Student: A tryptophan, flanked on its helix by a phenylalanine and a methionine, marks this site on a glycosyl transferase family 28 C-terminal domain-containing protein from Actinomycetota.

The target sequence: MIRRRRRTRLDPDWIETLQHGTTPRGGPVHVVVTLGTDHHPFTRLVEWVDRWAGEHADQPCVIQYGTAPAPVHAEGHAVLDPTGIHDLMGRARLVVGHAGPGTILDARAAGRMPVIVPRLGHLGEVVDDHQVAFGRWMAERGQAICVEDEGALRDHLDAARADPERYATTAPDDRVPPAVSLLGDLIDGVLTR

The starting minibinder, 63 residues long: MSKEEIARRIRELKRILREDPDNLEAARELLDLSGEVISRFQGFSDEAFRAYAALYRYVKRRQ

This is the structural model for those sequences.
């Protein structure tokens, strides 16, 4: 109720609109970029991909930019709705994202091996540097390709252009029942050690 | 939330989901807490991540 006390310049409907996301273009895309839901800006990743997009005007790029400045060359959306993100990932040659577990699992569910870039705490992109270790851990297990600099990212953007099927992979079987008890026990073990 | 509070809540969510397996709200909360633990505390295993992924897919499919 009182939580929205400072509404002088902001229309309350703006806040609700931002929460629902927008619908991206139809058709095939070269790359879709997702940043997760963290409120810290991930300007670095947006700019890396947008620079590539500016050099490749014939390659459709879609960037969820969140709280970062909007891209100049790519098609930008501050927030993408969840159904739109899944559909986009299935139509993209390459999925690029931050190093979060949900982003990785979403890309893989859409049949794509994601390229992930860890957010860095010391750059104000996330609370701490935890994504670095997590991203590397996922890459060691073949769940994602983890890159940590612009040159490495550009190599993958170029590779997806040269070989559009390079980042296609088999979607996991989503009929596997959830193992709630097992998950709970394993997590409890981590928390109590 | 403290580690102890998270652990206590996860145990309660296990009980809720055992009694009501279709409780999507409880499943979403379990997923959120587990994701935080897995990504941030770094003490997890391949088995834990596979269990988390299965829950993730289950929750996403039922939205």
């Amino acid at each position: 109720m009182i939580r929205r006390r400072r509404r002088t310049r902001l229309d309350p409907d703006w806040i609700e609109t931002l929460q629902h996301g927008t619908t991206p273009r139809g058709g095939p895309v070269h790359v879709v970029v997702t940043l997760g839901t963290d409120h810290h800006p991930f300007t670095r990743l947006v700019e890396w991909v947008d620079r590539w997009a500016g050099e490749h005007a014939d390659q459709p790029c879609v960037i969820q930019y969140g709280t970062a400045p909007a891209p100049v060359h790519a098609e930008g959306h501050a927030v993408l709705d969840p159904t739109g993100i899944h559909d986009l990932m299935g139509r993209a040659r390459l999925v690029v994202g931050h190093a979060g577990p949900g982003t990785i699992l979403d890309a893989r569910a859409a049949g794509r091996m994601p390229v992930i870039v860890p957010r860095l705490g010391h750059l104000g992109e996330v609370v701490d540097d935890h994504q670095v270790a997590f991203g590397r851990w996922m890459a060691e297990r073949g769940q994602a390709i983890c890159v940590e600099d612009e040159g490495a990212l550009r190599d993958h953007l170029d590779a997806a252009r040269a070989d559009p099927e390079r980042y296609a992979t088999t979607a996991p079987d989503d009929r596997v029942p959830p193992a709630v008890s097992l998950l709970g026990d394993l997590i409890d073990g981590v928390l109590t050690r | 939330m403290s580690k102890e509070e998270i652990a206590r809540r996860i145990r309660e969510l296990k009980r809720i989901l055992r009694e009501d397996p279709d409780n999507l709200e409880a499943a979403r909360e379990l997923l959120d807490l587990s994701g935080e633990v897995i990504s941030r505390f770094q003490g997890f295993s391949d088995e834990a991540f596979r269990a988390y992924a299965a829950l993730y897919r289950y929750v996403k499919r039922r939205q």

Tutor: The structures and outcomes we discuss are a model's predictions, plausible but never measured. Each variant is compared with the baseline, the best design so far.

Student: Is swapping the binder's phenylalanine 49 to histidine harmful or helpful to the complex?

Tutor: Very harmful, the model predicts. Phe49, on helix 3, nestles against the target's Leu105, Trp137 and Met138. With histidine, no reliable bound arrangement emerges. A smaller, polar ring probably suits this greasy patch poorly.

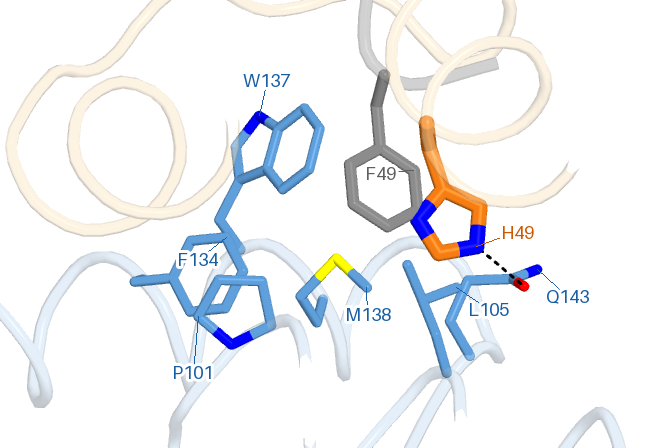
Phenylalanine 49 to histidine, with the old side chain gray, the new one orange, and target residues including Leu105, Trp137 and Met138 blue. Here and below, any dashes link polar atoms that lie close in one sampled model; the text counts only contacts that most of the models share.

Student: What happens to binding if we go with arginine 40 to serine?

Tutor: Predicted binding gets weaker. Arg40, on helix 2, forms a salt bridge with the target's Asp128 and leans on its His130. Serine only grazes His130, presumably too short to replace those contacts, and has no charge to offer.

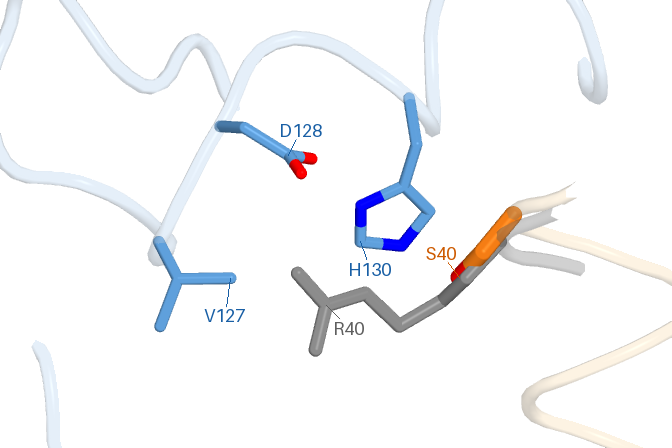
Arginine 40 to serine, beside the target's Val127, Asp128 and His130.

Student: Does phenylalanine 49 to leucine make a better or a worse binder?

Tutor: A far worse one, by prediction. The model cannot place the binder with confidence. Leucine is hydrophobic too, so greasiness alone seems insufficient: the target's Leu105, Trp137 and Met138 may need a broad aromatic face.

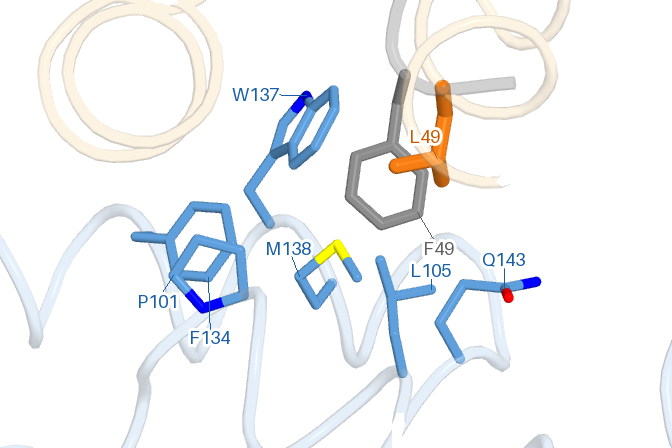
Phenylalanine 49 to leucine, near the target's Leu105, Trp137 and Met138.

Student: True or false: compared with the baseline, serine 39 to arginine changes binding very little.

Tutor: False; modelled binding deteriorates sharply. Ser39, on helix 2, lies against the target's Pro101 and Phe134, and arginine yields no convincing complex. A long, charged side chain may not fit beside those nonpolar rings.

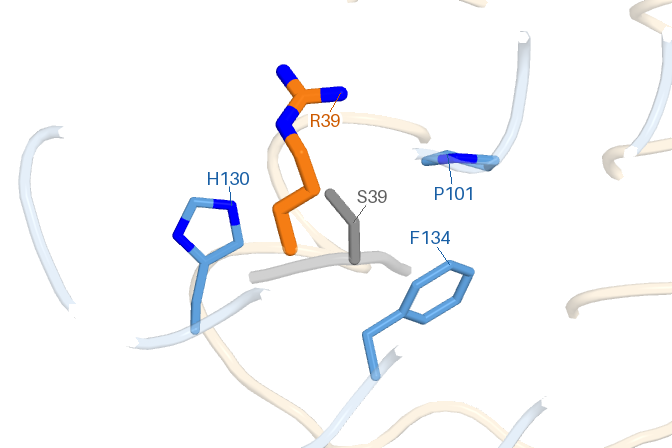
Serine 39 to arginine, with the target's Pro101, His130 and Phe134.

Student: What happens when the binder carries phenylalanine 44 to tyrosine, aspartate 46 to threonine and tyrosine 52 to phenylalanine?

Tutor: Binding is expected to deteriorate greatly. In the baseline, the loop residue Phe44 touches the target's Phe134 and Trp137. On helix 3, Asp46 pairs with the target's Arg141, and Tyr52 covers its Pro101 and Leu105. The swaps add one hydroxyl, remove another and delete a charge. No dependable complex remains, and none can be blamed individually.

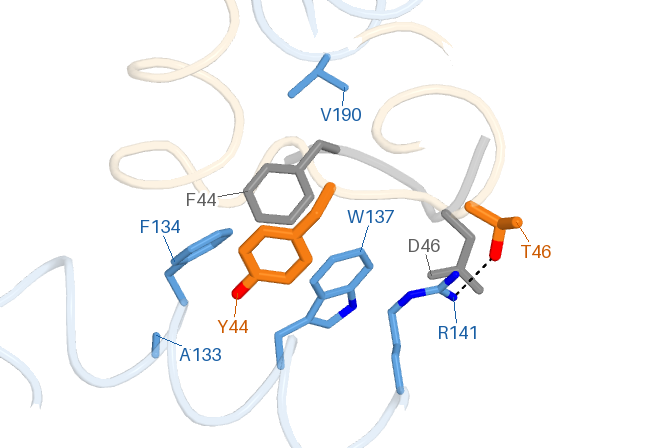
Phenylalanine 44 to tyrosine and aspartate 46 to threonine, near the target's Phe134, Trp137 and Arg141.

Student: Is tyrosine 56 to histidine harmful or helpful?

Tutor: Neither; the prediction is roughly neutral. Tyr56, on helix 3, rests on the target's Gly102, Leu105 and Asp106, hydrogen bonding to Asp106 and the Gly102 backbone. Histidine keeps the Leu105 contact and the Asp106 bond, while the binder's Tyr52 picks up the backbone bond, perhaps compensating. The baseline keeps tyrosine.

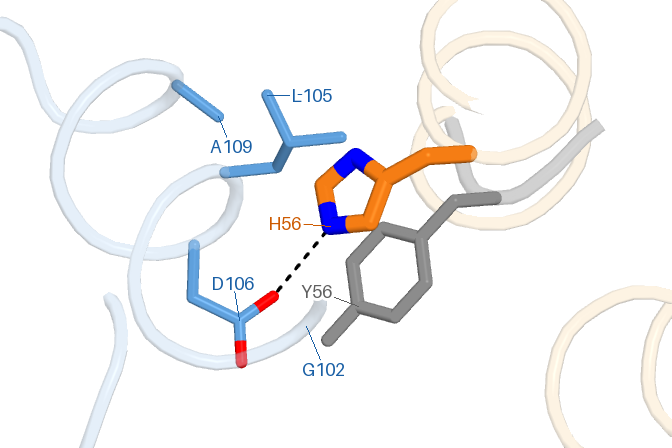
Tyrosine 56 to histidine, beside the target's Gly102, Leu105 and Asp106.

Student: And if we go with tyrosine 56 to threonine?

Tutor: Computed binding gets much weaker, with no trustworthy placement of the binder. Threonine has a hydroxyl, but probably lacks the reach that lets either ring cover the target's Leu105 while bonding to Asp106.

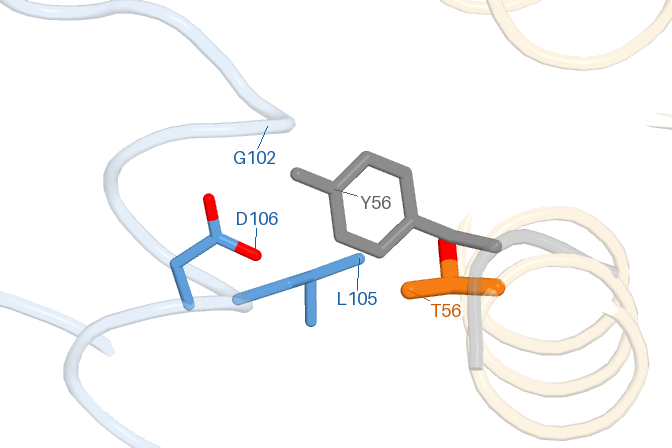
Tyrosine 56 to threonine, with the target's Gly102, Leu105 and Asp106.

Student: Does alanine 54 to tryptophan give a better or a worse binder?

Tutor: Neither; it stays comparable in the model. Ala54, on helix 3, skims the target's Val176, Pro177 and Pro178. Tryptophan settles against Val176, but the binder's Tyr58 loses the target's Pro178, and Asp46 packs less against its partner Arg141. Gains and losses may cancel, and alanine stays.

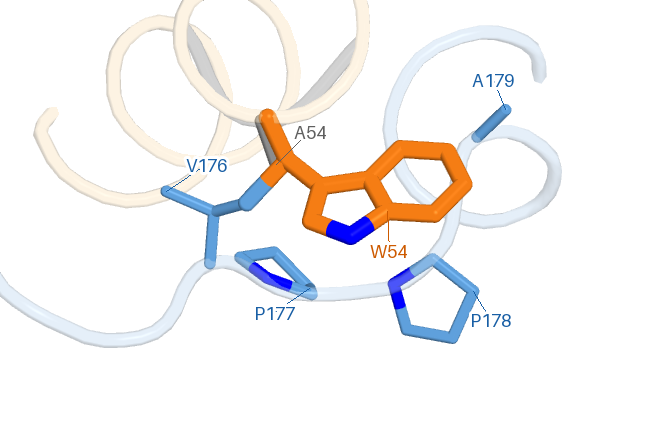
Alanine 54 to tryptophan, alongside the target's Val176, Pro177 and Pro178.

Student: True or false: lysine 14 to tyrosine changes binding very little.

Tutor: False; predicted binding deteriorates. Lys14, on helix 1, touches the target's Gly184 and makes a salt bridge with Asp185. Tyrosine instead meets the target's Val180 and Leu183, which apparently does not repay the lost charge pair.

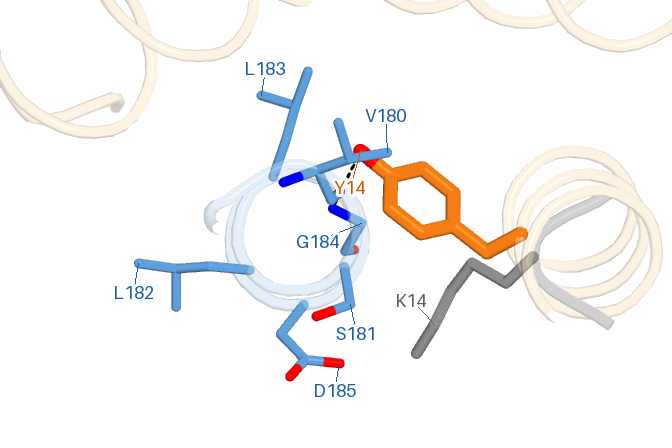
Lysine 14 to tyrosine, near the target's Val180, Leu183, Gly184 and Asp185.

Student: What happens when the binder carries alanine 53 to tryptophan?

Tutor: Binding is expected to weaken. Ala53, on helix 3, touches the target's Leu105. Tryptophan keeps that contact and reaches its Pro172, but the binder's Tyr56 loses its hold on the target's Gly102, and Arg40 loses its salt bridge. The bulk may shift neighbouring contacts.

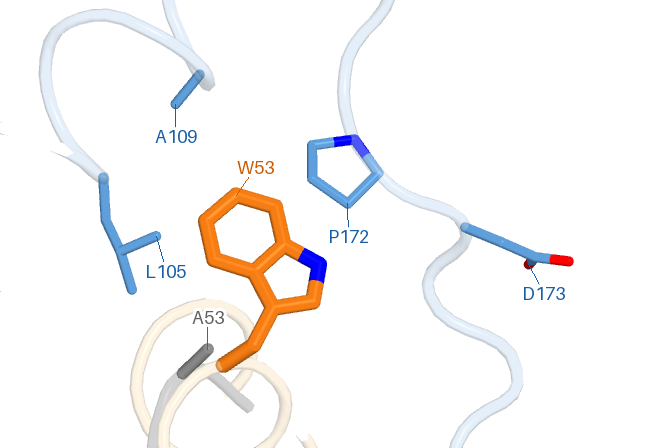
Alanine 53 to tryptophan, with the target's Leu105, Ala109 and Pro172.

Student: Is phenylalanine 41 to valine harmful or helpful?

Tutor: Harmful, according to the model. Phe41, on helix 2, lies against the target's Leu191, whereas valine merely brushes its Val190. Valine seems too short to cover this hydrophobic end of the target's helix.

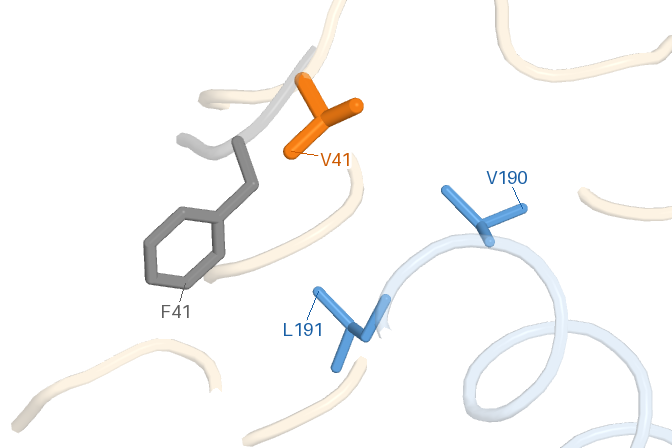
Phenylalanine 41 to valine, beside the target's Val190 and Leu191.

Student: What happens if we go with alanine 48 to valine?

Tutor: Predicted binding improves, and this becomes the baseline. Ala48, on helix 3, sits against the target's Leu186; valine lightly touches its Leu183, Leu186, Ile187 and Val190. It may fill a hydrophobic gap, though such faint contacts don't clearly explain the gain. The binder's Arg40 loses its salt bridge here too, so that pair appears dispensable.

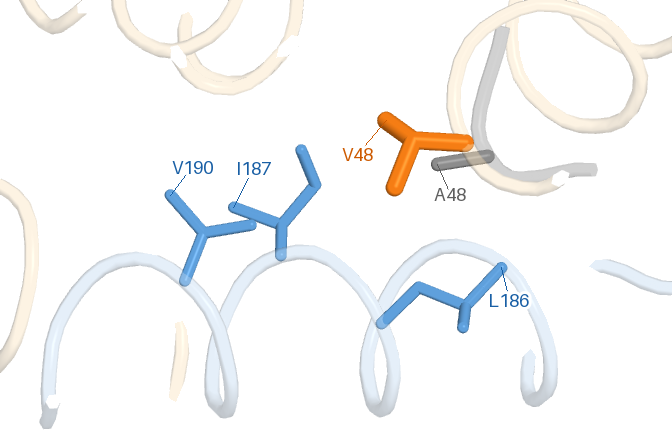
Alanine 48 to valine, near the target's Leu186, Ile187 and Val190.

Student: Does phenylalanine 49 to tryptophan turn that into a better or a worse binder?

Tutor: A better one, by prediction, and it joins Val48 in the baseline. Trp49 keeps the target's Leu105, Trp137 and Met138, adds its Pro101 and Phe134, and hydrogen bonds to its Gln143. Considering histidine and leucine, this pocket seems to reward a large, mostly nonpolar aromatic surface, with the indole NH available for a polar partner.

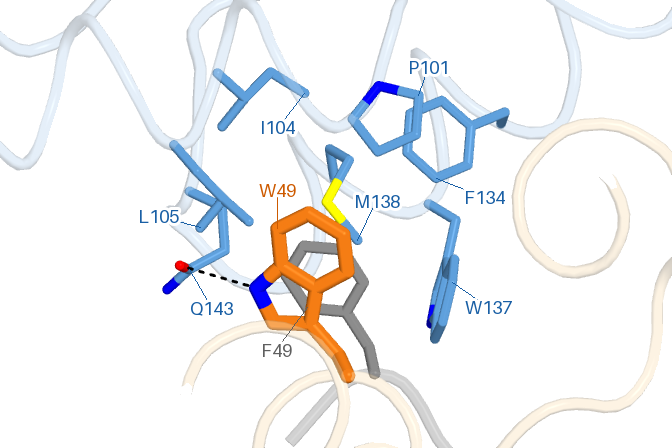
Phenylalanine 49 to tryptophan, among the target's Pro101, Leu105, Trp137, Met138 and Gln143.

Student: True or false: lysine 60 to tyrosine changes binding very little.

Tutor: False; computed binding deteriorates, so lysine stays. Lys60, on helix 3, forms a salt bridge with the target's Asp106, while tyrosine finds no lasting partner. That acidic spot probably favors a positive charge.

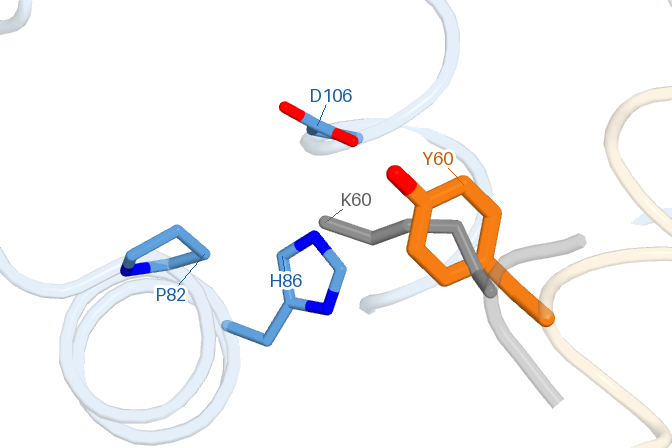
Lysine 60 to tyrosine, with the target's Pro82, His86 and Asp106.

Student: What happens when the binder carries lysine 3 to arginine, isoleucine 38 to methionine and serine 39 to valine?

Tutor: Binding is predicted to improve, and all three are kept. On helix 1, Arg3 retains lysine's contact with the target's Leu191 and adds hydrogen bonds to the backbone of Val190 and Leu191. On helix 2, Met38 trades isoleucine's contact with the target's Trp137 for Pro101 and Phe134. Val39 touches those two, as serine does, and adds the target's His130 and Gln131. Compact valine may fit where arginine cannot, but no single swap can take the credit.

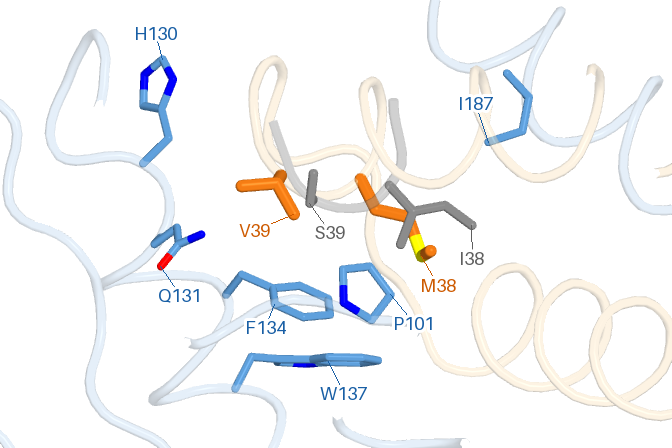
Serine 39 to valine and isoleucine 38 to methionine, near the target's Pro101, His130, Gln131 and Phe134.

Student: Which design is best overall?

Tutor: The one carrying Arg3, Met38, Val39, Val48 and Trp49, predicted to bind far better than the start.

Its sequence: MSREEIARRIRELKRILREDPDNLEAARELLDLSGEVMVRFQGFSDEVWRAYAALYRYVKRRQ

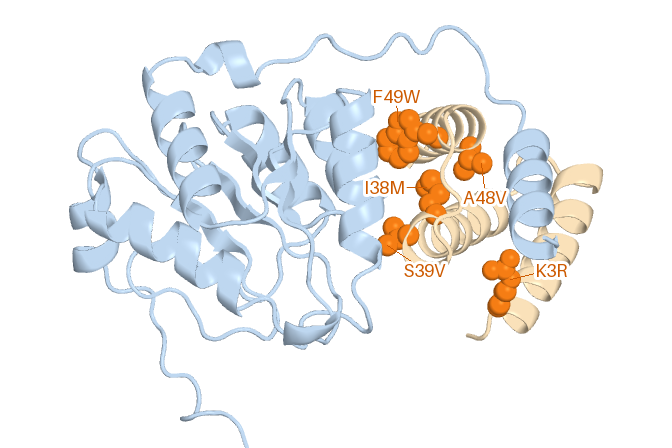
The whole final complex, with the target pale blue, the binder pale orange and side chains that differ from the start as orange spheres.

Student: So what does this target want from a binder?

Tutor: The predictions favor a large aromatic at binder position 49, ideally tryptophan, against the target's Leu105, Trp137 and Met138. They favor a hydrogen-bonding ring at 56 and a positive charge at 60, both facing the target's Asp106. Along the target's last helix, they prefer lysine at 14, phenylalanine at 41 and valine at 48. Arg3, Met38 and Val39 are supported as a group.

They disfavor smaller side chains at 49 or 41, threonine at 56, arginine at 39, serine at 40, tyrosine at 14 or 60, and the combined swaps at 44, 46 and 52. Bulk needs the right place: tryptophan improves modelled binding in the pocket at 49, changes little at 54 and weakens it at 53.